Biochemist: This site on the UmuC domain of Sulfurisphaera tokodaii DNA polymerase IV mixes hydrophobic side chains with charged and polar groups. How does a minibinder cover the former without leaving the latter stripped of water and partners?

The target sequence is: ILFVDFDYFFAQVEEVLNPQYKGKPLIVCVYSGRNEKSGAVATANYEARKLGVKAGMPISRAMELAPNAIFVPMHKEVYTEVSNRIMSIISSYSDKIEIASIDEAYIDITSKVKNFEEAIELGKKLKREIMEKEKITVTVGIAPNKVFAKIIADRVKPNGLGVVKPEEIEEFIKSIDIDEVPGVG

The starting binder is: SYEDILIILRIIYDFLRQNRHKITEPGDKRVYRQARRLLRRMQRGEGRAPEHEPEQMRILRKAKRVIRKVQ

Folding the sequences together gives this model.
């Protein structure tokens, strides 16, 4: 299984469209419509995350943590179009694709590669193609199952490539914090 | 999938077993025993047919709630 997670996706799309945002704390917001402080953080880039900003956080709280950050409204239709193009790229690497969300997909590459070394090269090629065509970094997790692919990707993000080989499973299980389990943390 | 459920259940059960002294409510103890029983059955290869997945997922959800209580 190869898992793909688009790095801080909404904020990264905004950075692609507005290069002047790069290197500055950037916060993509869902406004409730009452005022500029009403609503929640949808996504923050890593500069903003270093200041303590997290997805789901009230905008007013994010303003306290990152008063000089760039706050932009969500443009979900734009992000959906970019996502659809990236998903089309991913689907060319396997006919067995599971689109989990706007920024996550799993592909079963078992029939496409002979071993994990070839799986790693396929993941590198996929990352390069997405960067070349869409200017988006993604994190790839490669593992014998979906659960491990997602966990290893979460550990190596952003712009990472992580691998759990079959012979490493027992040590990998011992290393998992309960907070890393999908649906728990 | 069956393999995903088995892997998650194994990790969850190991956590609950290490923290079993914090599982005090009778309902939570019952969930712990259900998770243990399900894990043993799935490790033997039982319950692979898709009709068993709803109950397996129900037990996982209950076990996740117990985890949140003992964290």
């Amino acid at each position: 299984i190869l898992f793909v997670d688009f790095d801080y996706f909404f904020a990264q799309v905004e950075e692609v469209l507005n290069p002047q945002y790069k290197g500055k704390p950037l916060i993509v917001c869902v406004y409730s419509g009452r005022n500029e402080k009403s609503g929640a953080v949808a996504t923050a880039n890593y500069e903003a995350r270093k200041l303590g900003v997290k997805a789901g956080m009230p905008i007013s709280r994010a303003m306290e943590l990152a008063p000089n950050a760039i706050f932009v409204p969500m443009h979900k239709e734009v992000y959906t179009e970019v996502s659809n193009r990236i998903m089309s790229i991913i689907s060319s690497y396997s006919d067995k694709i599971e689109i989990a969300s706007i920024d996550e997909a799993y592909i079963d590459i078992t029939s496409k590669v002979k071993n994990f070394e070839e799986a790693i090269e396929l993941g590198k090629k996929l990352k390069r193609e997405i960067m070349e065509k869409e200017k988006i970094t993604v994190t790839v997790g490669i593992a014998p199952n979906k659960v491990f692919a997602k966990i290893i990707a979460d550990r190596v993000k952003p712009n990472g490539l992580g691998v759990v080989k079959p012979e490493e499973i027992e040590e990998f299980i011992k290393s998992i914090d309960i907070d890393e389990v999908p649906g728990v943390g | 999938s069956y393999e995903d459920i088995l892997i998650i259940l194994r990790i969850i059960y190991d956590f609950l077993r290490q923290n079993r002294h914090k599982i005090t409510e009778p309902g939570d103890k019952r969930v712990y025993r259900q998770a243990r029983r399900l894990l043993r059955r799935m490790q033997r290869g039982e319950g692979r047919a898709p009709e068993h997945e709803p109950e397996q997922m129900r037990i996982l959800r209950k076990a996740k709630r117990v985890i949140r209580k003992v964290q």

Structural biologist: The structures and outcomes here are all computed, with nothing measured. The binder has 71 residues, so every higher number belongs to the target. On binder helix 1, Asp4 and Ile8 meet target Val147, Ile7 meets Asn145 and Phe148, Arg10 pairs with Glu170, Ile11 touches Ile176 and Val181, and Phe15 covers Ile178. On helix 3, Lys64 reaches Val184 and the Pro182 backbone, and Ile67 meets Ile178. Terminal Gln71 hydrogen-bonds to Asp179. Each trial builds on the best design so far, the reference.

Biochemist: What does Asp4Glu/Arg68His do to binding?

Structural biologist: Nothing notable; predicted binding holds steady, and the reference stays. Glu4 gains a salt bridge to target Lys146 but approaches the like-charged Glu98, while His68 on helix 3 hydrogen-bonds to Asp179. The binder shifts and Arg10 loses its salt bridge, so gains and losses may cancel.

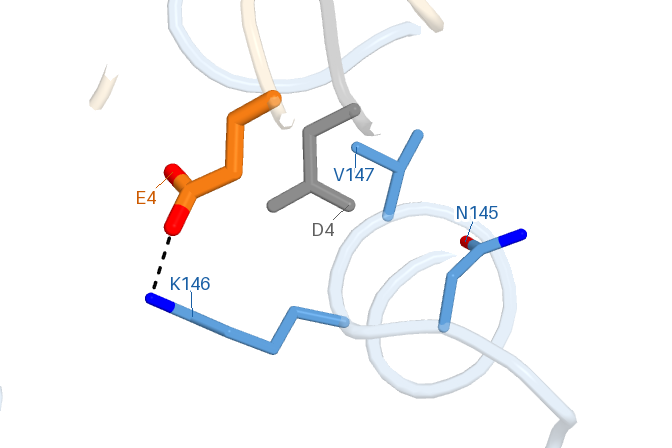
Asp4Glu is shown by target Asn145, Lys146 and Val147, with the old side chain gray, the new one orange and target residues blue. Only one of the repeated predictions is pictured each time, with dashes for its possible hydrogen bonds; some don't hold up in repeat predictions, and the text doesn't count them.

Biochemist: Is Asp4Trp/Gln71Lys predicted to improve on the reference?

Structural biologist: No, it is roughly equal. Trp4 lies against target Val147 as aspartate does, and Lys71 replaces a hydrogen bond to Asp179 with a salt bridge, so both keep their partners.

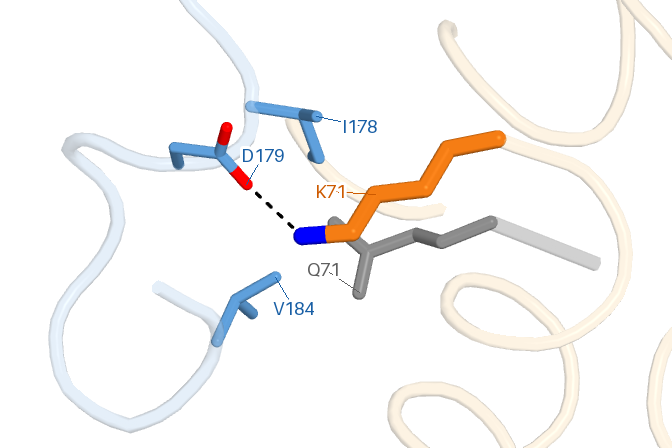
Gln71Lys is shown with target Ile178, Asp179 and Val184.

Biochemist: Does Asp14Tyr/Lys64Tyr push affinity up or down?

Structural biologist: Up, by prediction, and this becomes the reference. Asp14 on helix 1 has no stable partner, whereas Tyr14 rests on target Ile173 and Lys174. Tyr64 gives up lysine's backbone hydrogen bond and spreads over Ile178, Val184 and Gly185. The rings plausibly bury more nonpolar surface, but neither earns separate credit, and the binder also shifts, pairing Asp4 with target Lys146.

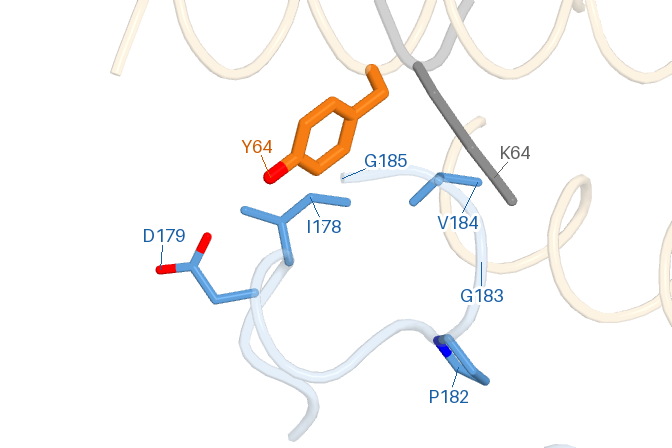
Lys64Tyr is shown with target Ile178, Asp179 and Pro182 through Gly185.

Biochemist: How does Tyr14Gln/Leu60Val look for binding?

Structural biologist: Unremarkable, with modelled binding unchanged. Gln14 only grazes target Ile173 and Lys174, and position 60 on helix 3 hardly reaches Val184 either way. That suggests the Tyr14 ring is not essential.

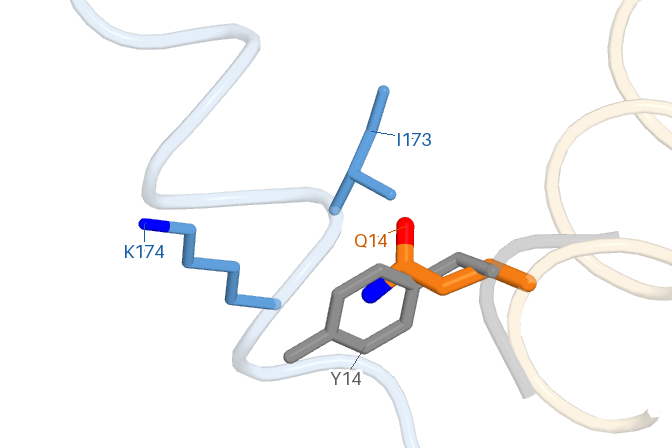
Tyr14Gln is shown with target Ile173 and Lys174.

Biochemist: Where does Ile7Thr/Ile67Ala stand relative to the reference?

Structural biologist: Far ahead in the predictions, so both substitutions carry forward. Thr7 keeps isoleucine's contacts with target Asn145, Val147 and Phe148 and adds a hydrogen bond to Asn145. Its methyl and hydroxyl seem suited to that mixed patch. Ala67 still touches Ile178, and binder Arg68 now joins it, perhaps given room by the smaller neighbour. The trial cannot separate these contributions.

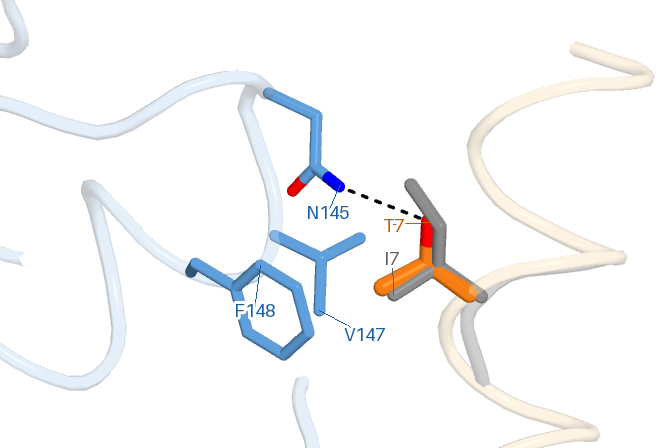
Ile7Thr is shown with target Asn145, Val147 and Phe148.

Biochemist: What is the impact of Ile8Thr/Ile12Val on binding strength?

Structural biologist: Computed strength is unaffected. On helix 1, Thr8 largely withdraws from target Val147 and Val181, while Val12 settles closer to Ile178, possibly compensating.

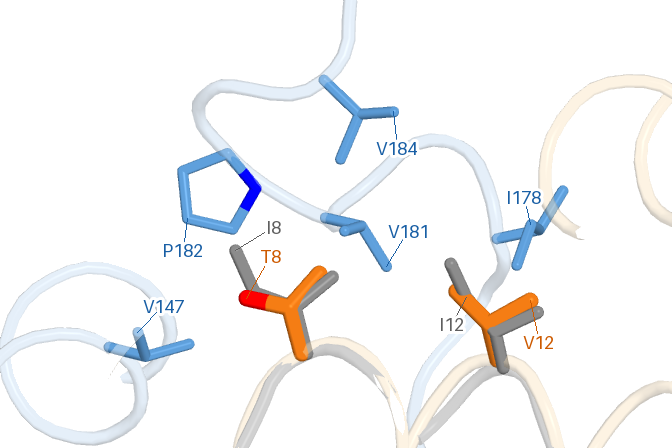
Ile8Thr/Ile12Val is shown with target Val147, Ile178, Val181, Pro182 and Val184.

Biochemist: What does Tyr14Glu/Arg61Tyr do to binding?

Structural biologist: It greatly weakens predicted binding. In the reference, Tyr14 lies on target Ile173 and Lys174, and Arg61 on helix 3 skims Val184 and Gly185. The variant cannot be placed reliably on the target, so contacts neither explain the loss nor assign blame.

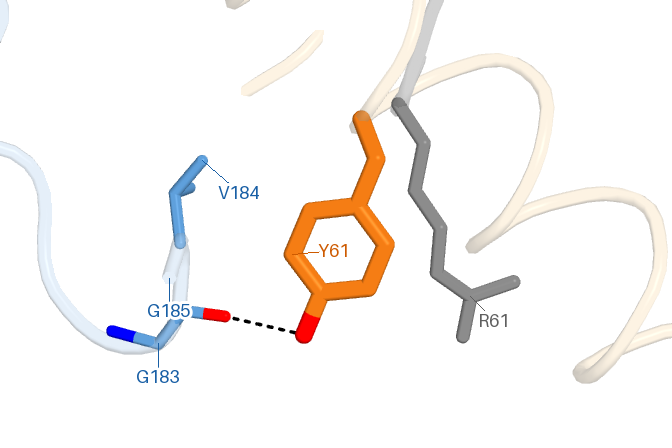
Arg61Tyr is shown with target Gly183, Val184 and Gly185.

Biochemist: Is Asp4Met expected to be an improvement?

Structural biologist: No, a step backward. Met4 still touches target Val147 but cannot form aspartate's salt bridge to Lys146. Losing that partner without replacement is a likely cost, though some packing by binder Thr7, Ile8 and Arg68 also goes.

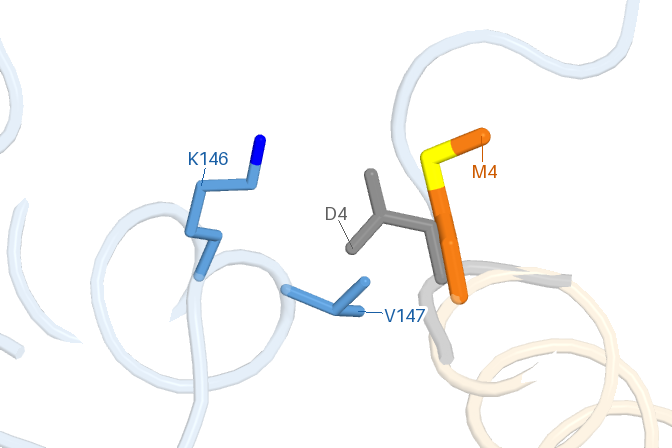
Asp4Met is shown with target Lys146 and Val147.

Biochemist: Which way does Asp4Trp/Phe15Gln move affinity?

Structural biologist: Neither way, the predictions suggest. Trp4 loses the salt bridge but lies across target Lys146, Val147 and Pro182. Gln15 trades packing against Ile178 for a hydrogen bond to the Ile176 backbone. Either gain might offset the missing charge pair.

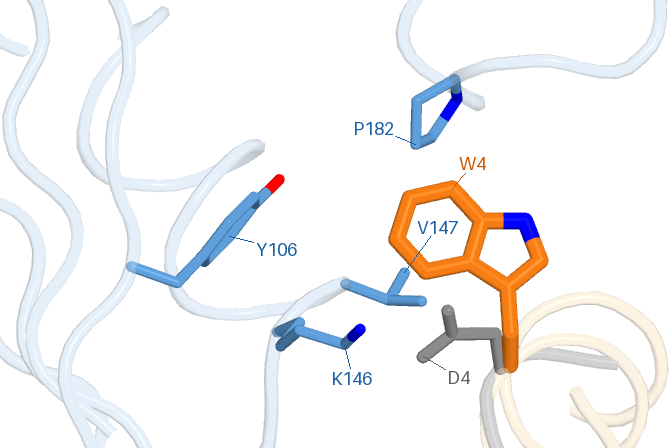
Asp4Trp is shown with target Tyr106, Lys146, Val147 and Pro182.

Biochemist: How does Phe15Ile look?

Structural biologist: Promising: predicted binding improves, making this the reference. Both side chains contact target Ile178, but with Ile15, binder Gln71 also nestles against that residue and hydrogen-bonds to its backbone. A compact, branched side chain may let the binder close around Ile178 more easily than a ring does.

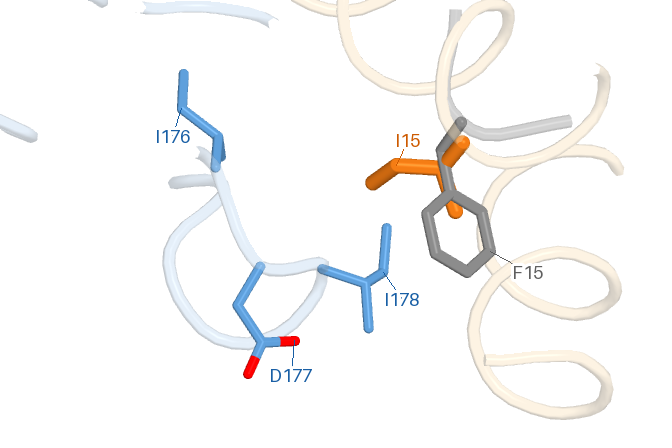
Phe15Ile is shown with target Ile176, Asp177 and Ile178.

Biochemist: Where does Asp4Tyr/Tyr14Trp stand?

Structural biologist: Behind the reference in predicted binding. Tyr4 keeps target Val147 and hydrogen-bonds to the Pro182 and Gly183 backbone, but abandons Lys146. Trp14 covers the same residues as tyrosine. The lost lysine contact echoes Asp4Met, although the bulkier Trp14 could contribute.

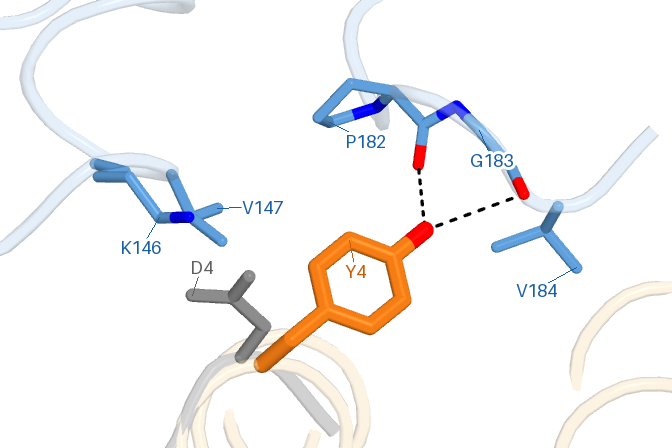
Asp4Tyr is shown with target Lys146, Val147, Pro182, Gly183 and Val184.

Biochemist: How does Ser1Gln/Arg17Glu affect binding strength?

Structural biologist: Modelled strength is unaffected. Gln1, at the binder's tip, just brushes target Lys146, and position 17 on helix 1 has no lasting contact with either charge. Both seem peripheral.

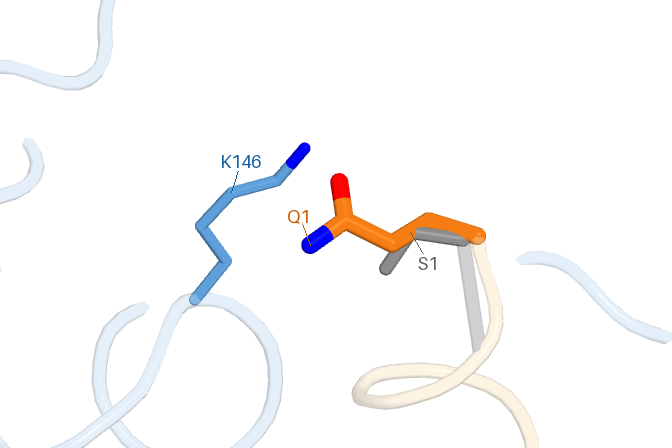
Ser1Gln is shown with target Lys146.

Biochemist: What does Gln56Leu do to binding?

Structural biologist: Predicted binding holds steady. Neither residue at this helix 3 position engages the target consistently, so the added hydrophobic surface presumably has nothing to cover.

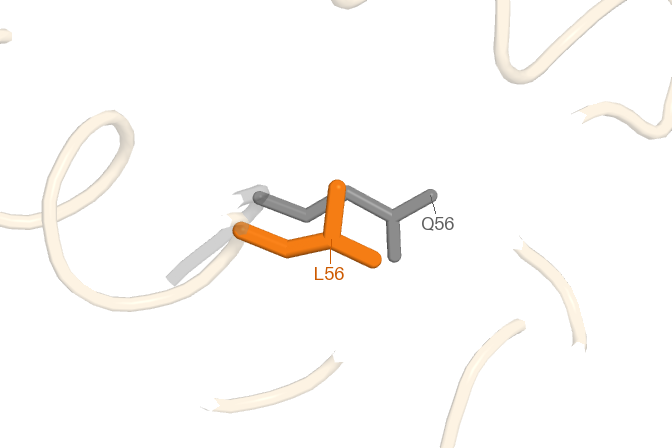
Gln56Leu is shown, with no target residue near enough to draw.

Biochemist: Is Gln71Ser predicted to beat the reference?

Structural biologist: No, they are roughly equal. The shorter Ser71 loses the backbone hydrogen bond and most contact with target Ile178, while binder Arg61 gains a hydrogen bond to the Gly185 backbone. The terminal contact looks replaceable, so it may not be the whole reason Phe15Ile helps.

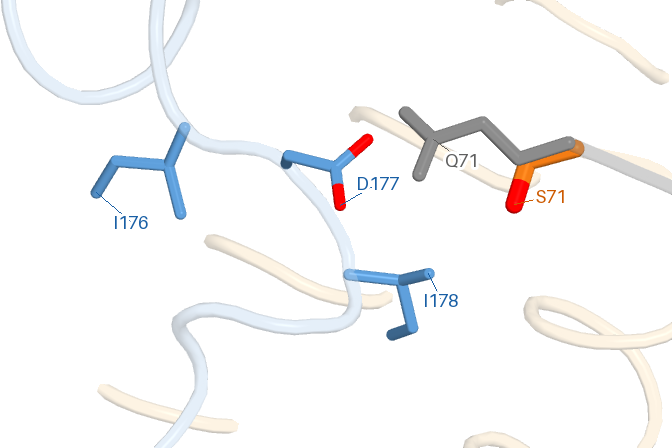
Gln71Ser is shown with target Ile176, Asp177 and Ile178.

Biochemist: Does Leu60Ser/Arg68Val raise or lower affinity?

Structural biologist: Neither, as modelled. Ser60 loses a marginal contact with target Val184. Val68 stays against Ile178 but lacks the salt bridge that Arg68 makes to Asp179 in this reference, suggesting that pair adds little.

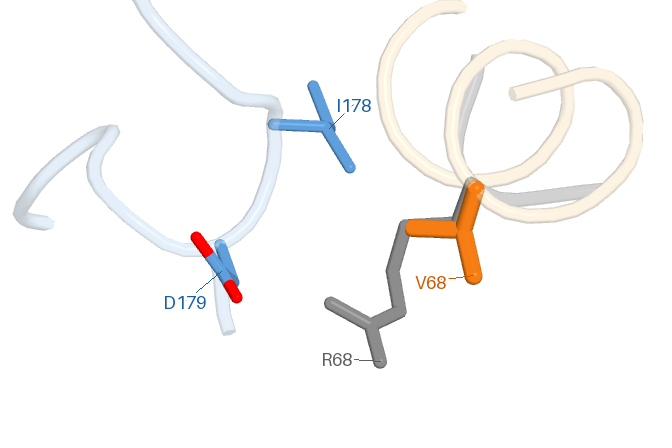
Arg68Val is shown with target Ile178 and Asp179.

Biochemist: How does Arg68Lys look for binding?

Structural biologist: Unremarkable, with no change expected. Lysine preserves both the packing against target Ile178 and the salt bridge to Asp179, as befits another long, positive side chain.

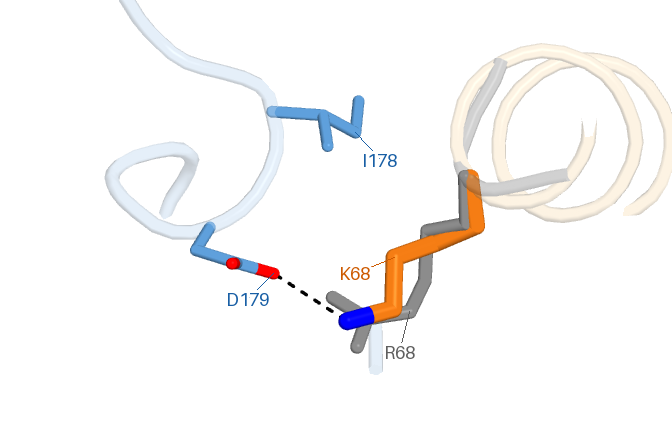
Arg68Lys is shown with target Ile178 and Asp179.

Biochemist: Where does Thr7Tyr stand against the reference?

Structural biologist: Behind it, by prediction. Tyr7 touches target Asn145, Val147 and Phe148 but loses threonine's hydrogen bond to Asn145. Isoleucine lacks that bond too, which supports a preference for a small residue with its hydroxyl near the helix.

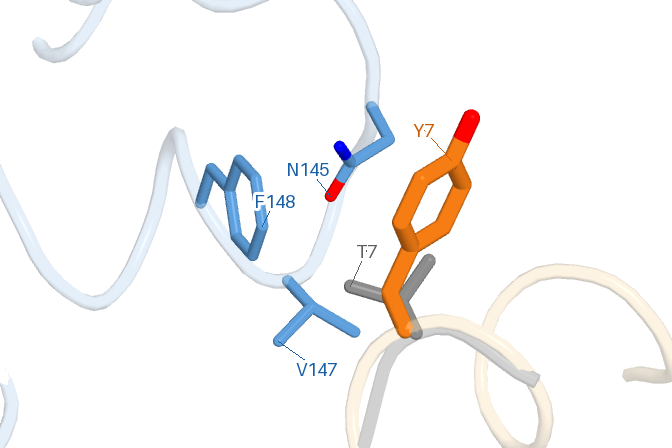
Thr7Tyr is shown with target Asn145, Val147 and Phe148.

Biochemist: What is the impact of Arg10Leu/Arg61Leu?

Structural biologist: Computed binding strength decreases. Leu10 still meets target Ile173 and Leu61 still skims Val184, so local contacts explain little. Elsewhere, binder Ala67 and Arg68 leave Ile178, although Tyr14 and Tyr64 gain hydrogen bonds. Uncovering Ile178 or removing positive charge may be responsible.

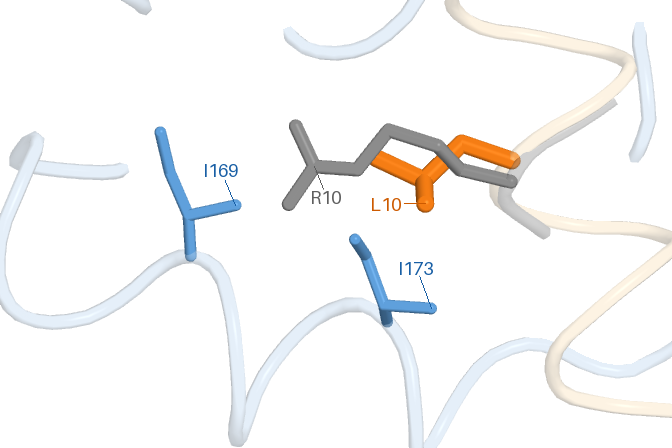
Arg10Leu is shown with target Ile169 and Ile173.

Biochemist: Which design is best overall?

Structural biologist: The one carrying Ile7Thr/Asp14Tyr/Phe15Ile/Lys64Tyr/Ile67Ala. It is predicted to bind far better than the start, with moderate confidence in its modelled interface.

Its sequence is: SYEDILTILRIIYYILRQNRHKITEPGDKRVYRQARRLLRRMQRGEGRAPEHEPEQMRILRKAYRVARKVQ

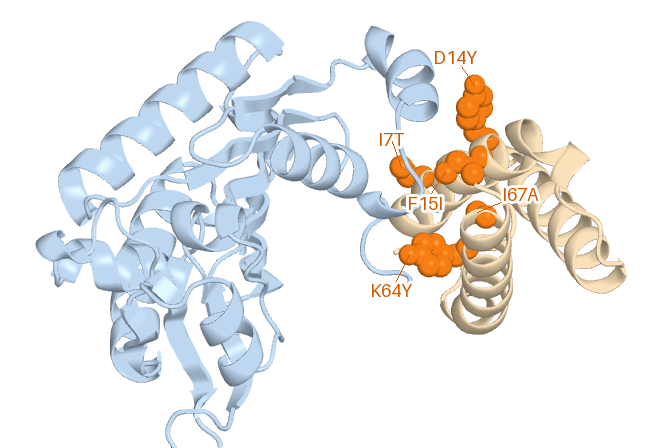
The whole final complex is shown with the target pale blue, the binder pale orange and side chains that differ from the start as orange spheres.

Biochemist: So what does this target want from a binder?

Structural biologist: The predictions favor a hydrophobic centre with well-placed polar partners. Binder Ile8 and Ile11 cover target Val147, Phe148, Ile176, Val181 and Val184, while binder Ile15, Tyr64, Ala67, Arg68 and Gln71 surround target Ile178. Position 15 prefers isoleucine to phenylalanine. Tyrosine at 64, alanine at 67 and tyrosine at 14, beside target Ile173 and Lys174, all belong to favorable pairs, but their individual worth is unresolved.

Position 7 favors a small hydrogen-bonding residue facing target Asn145. Position 4 appears to need contact with target Lys146, through aspartate's charge or perhaps tryptophan's broad face. Positions 1, 17, 56, 60, 68 and 71 tolerate the changes tried. The predictions argue against methionine at 4, tyrosine at 7, and the pairs Asp4Tyr/Tyr14Trp, Arg10Leu/Arg61Leu and especially Tyr14Glu/Arg61Tyr.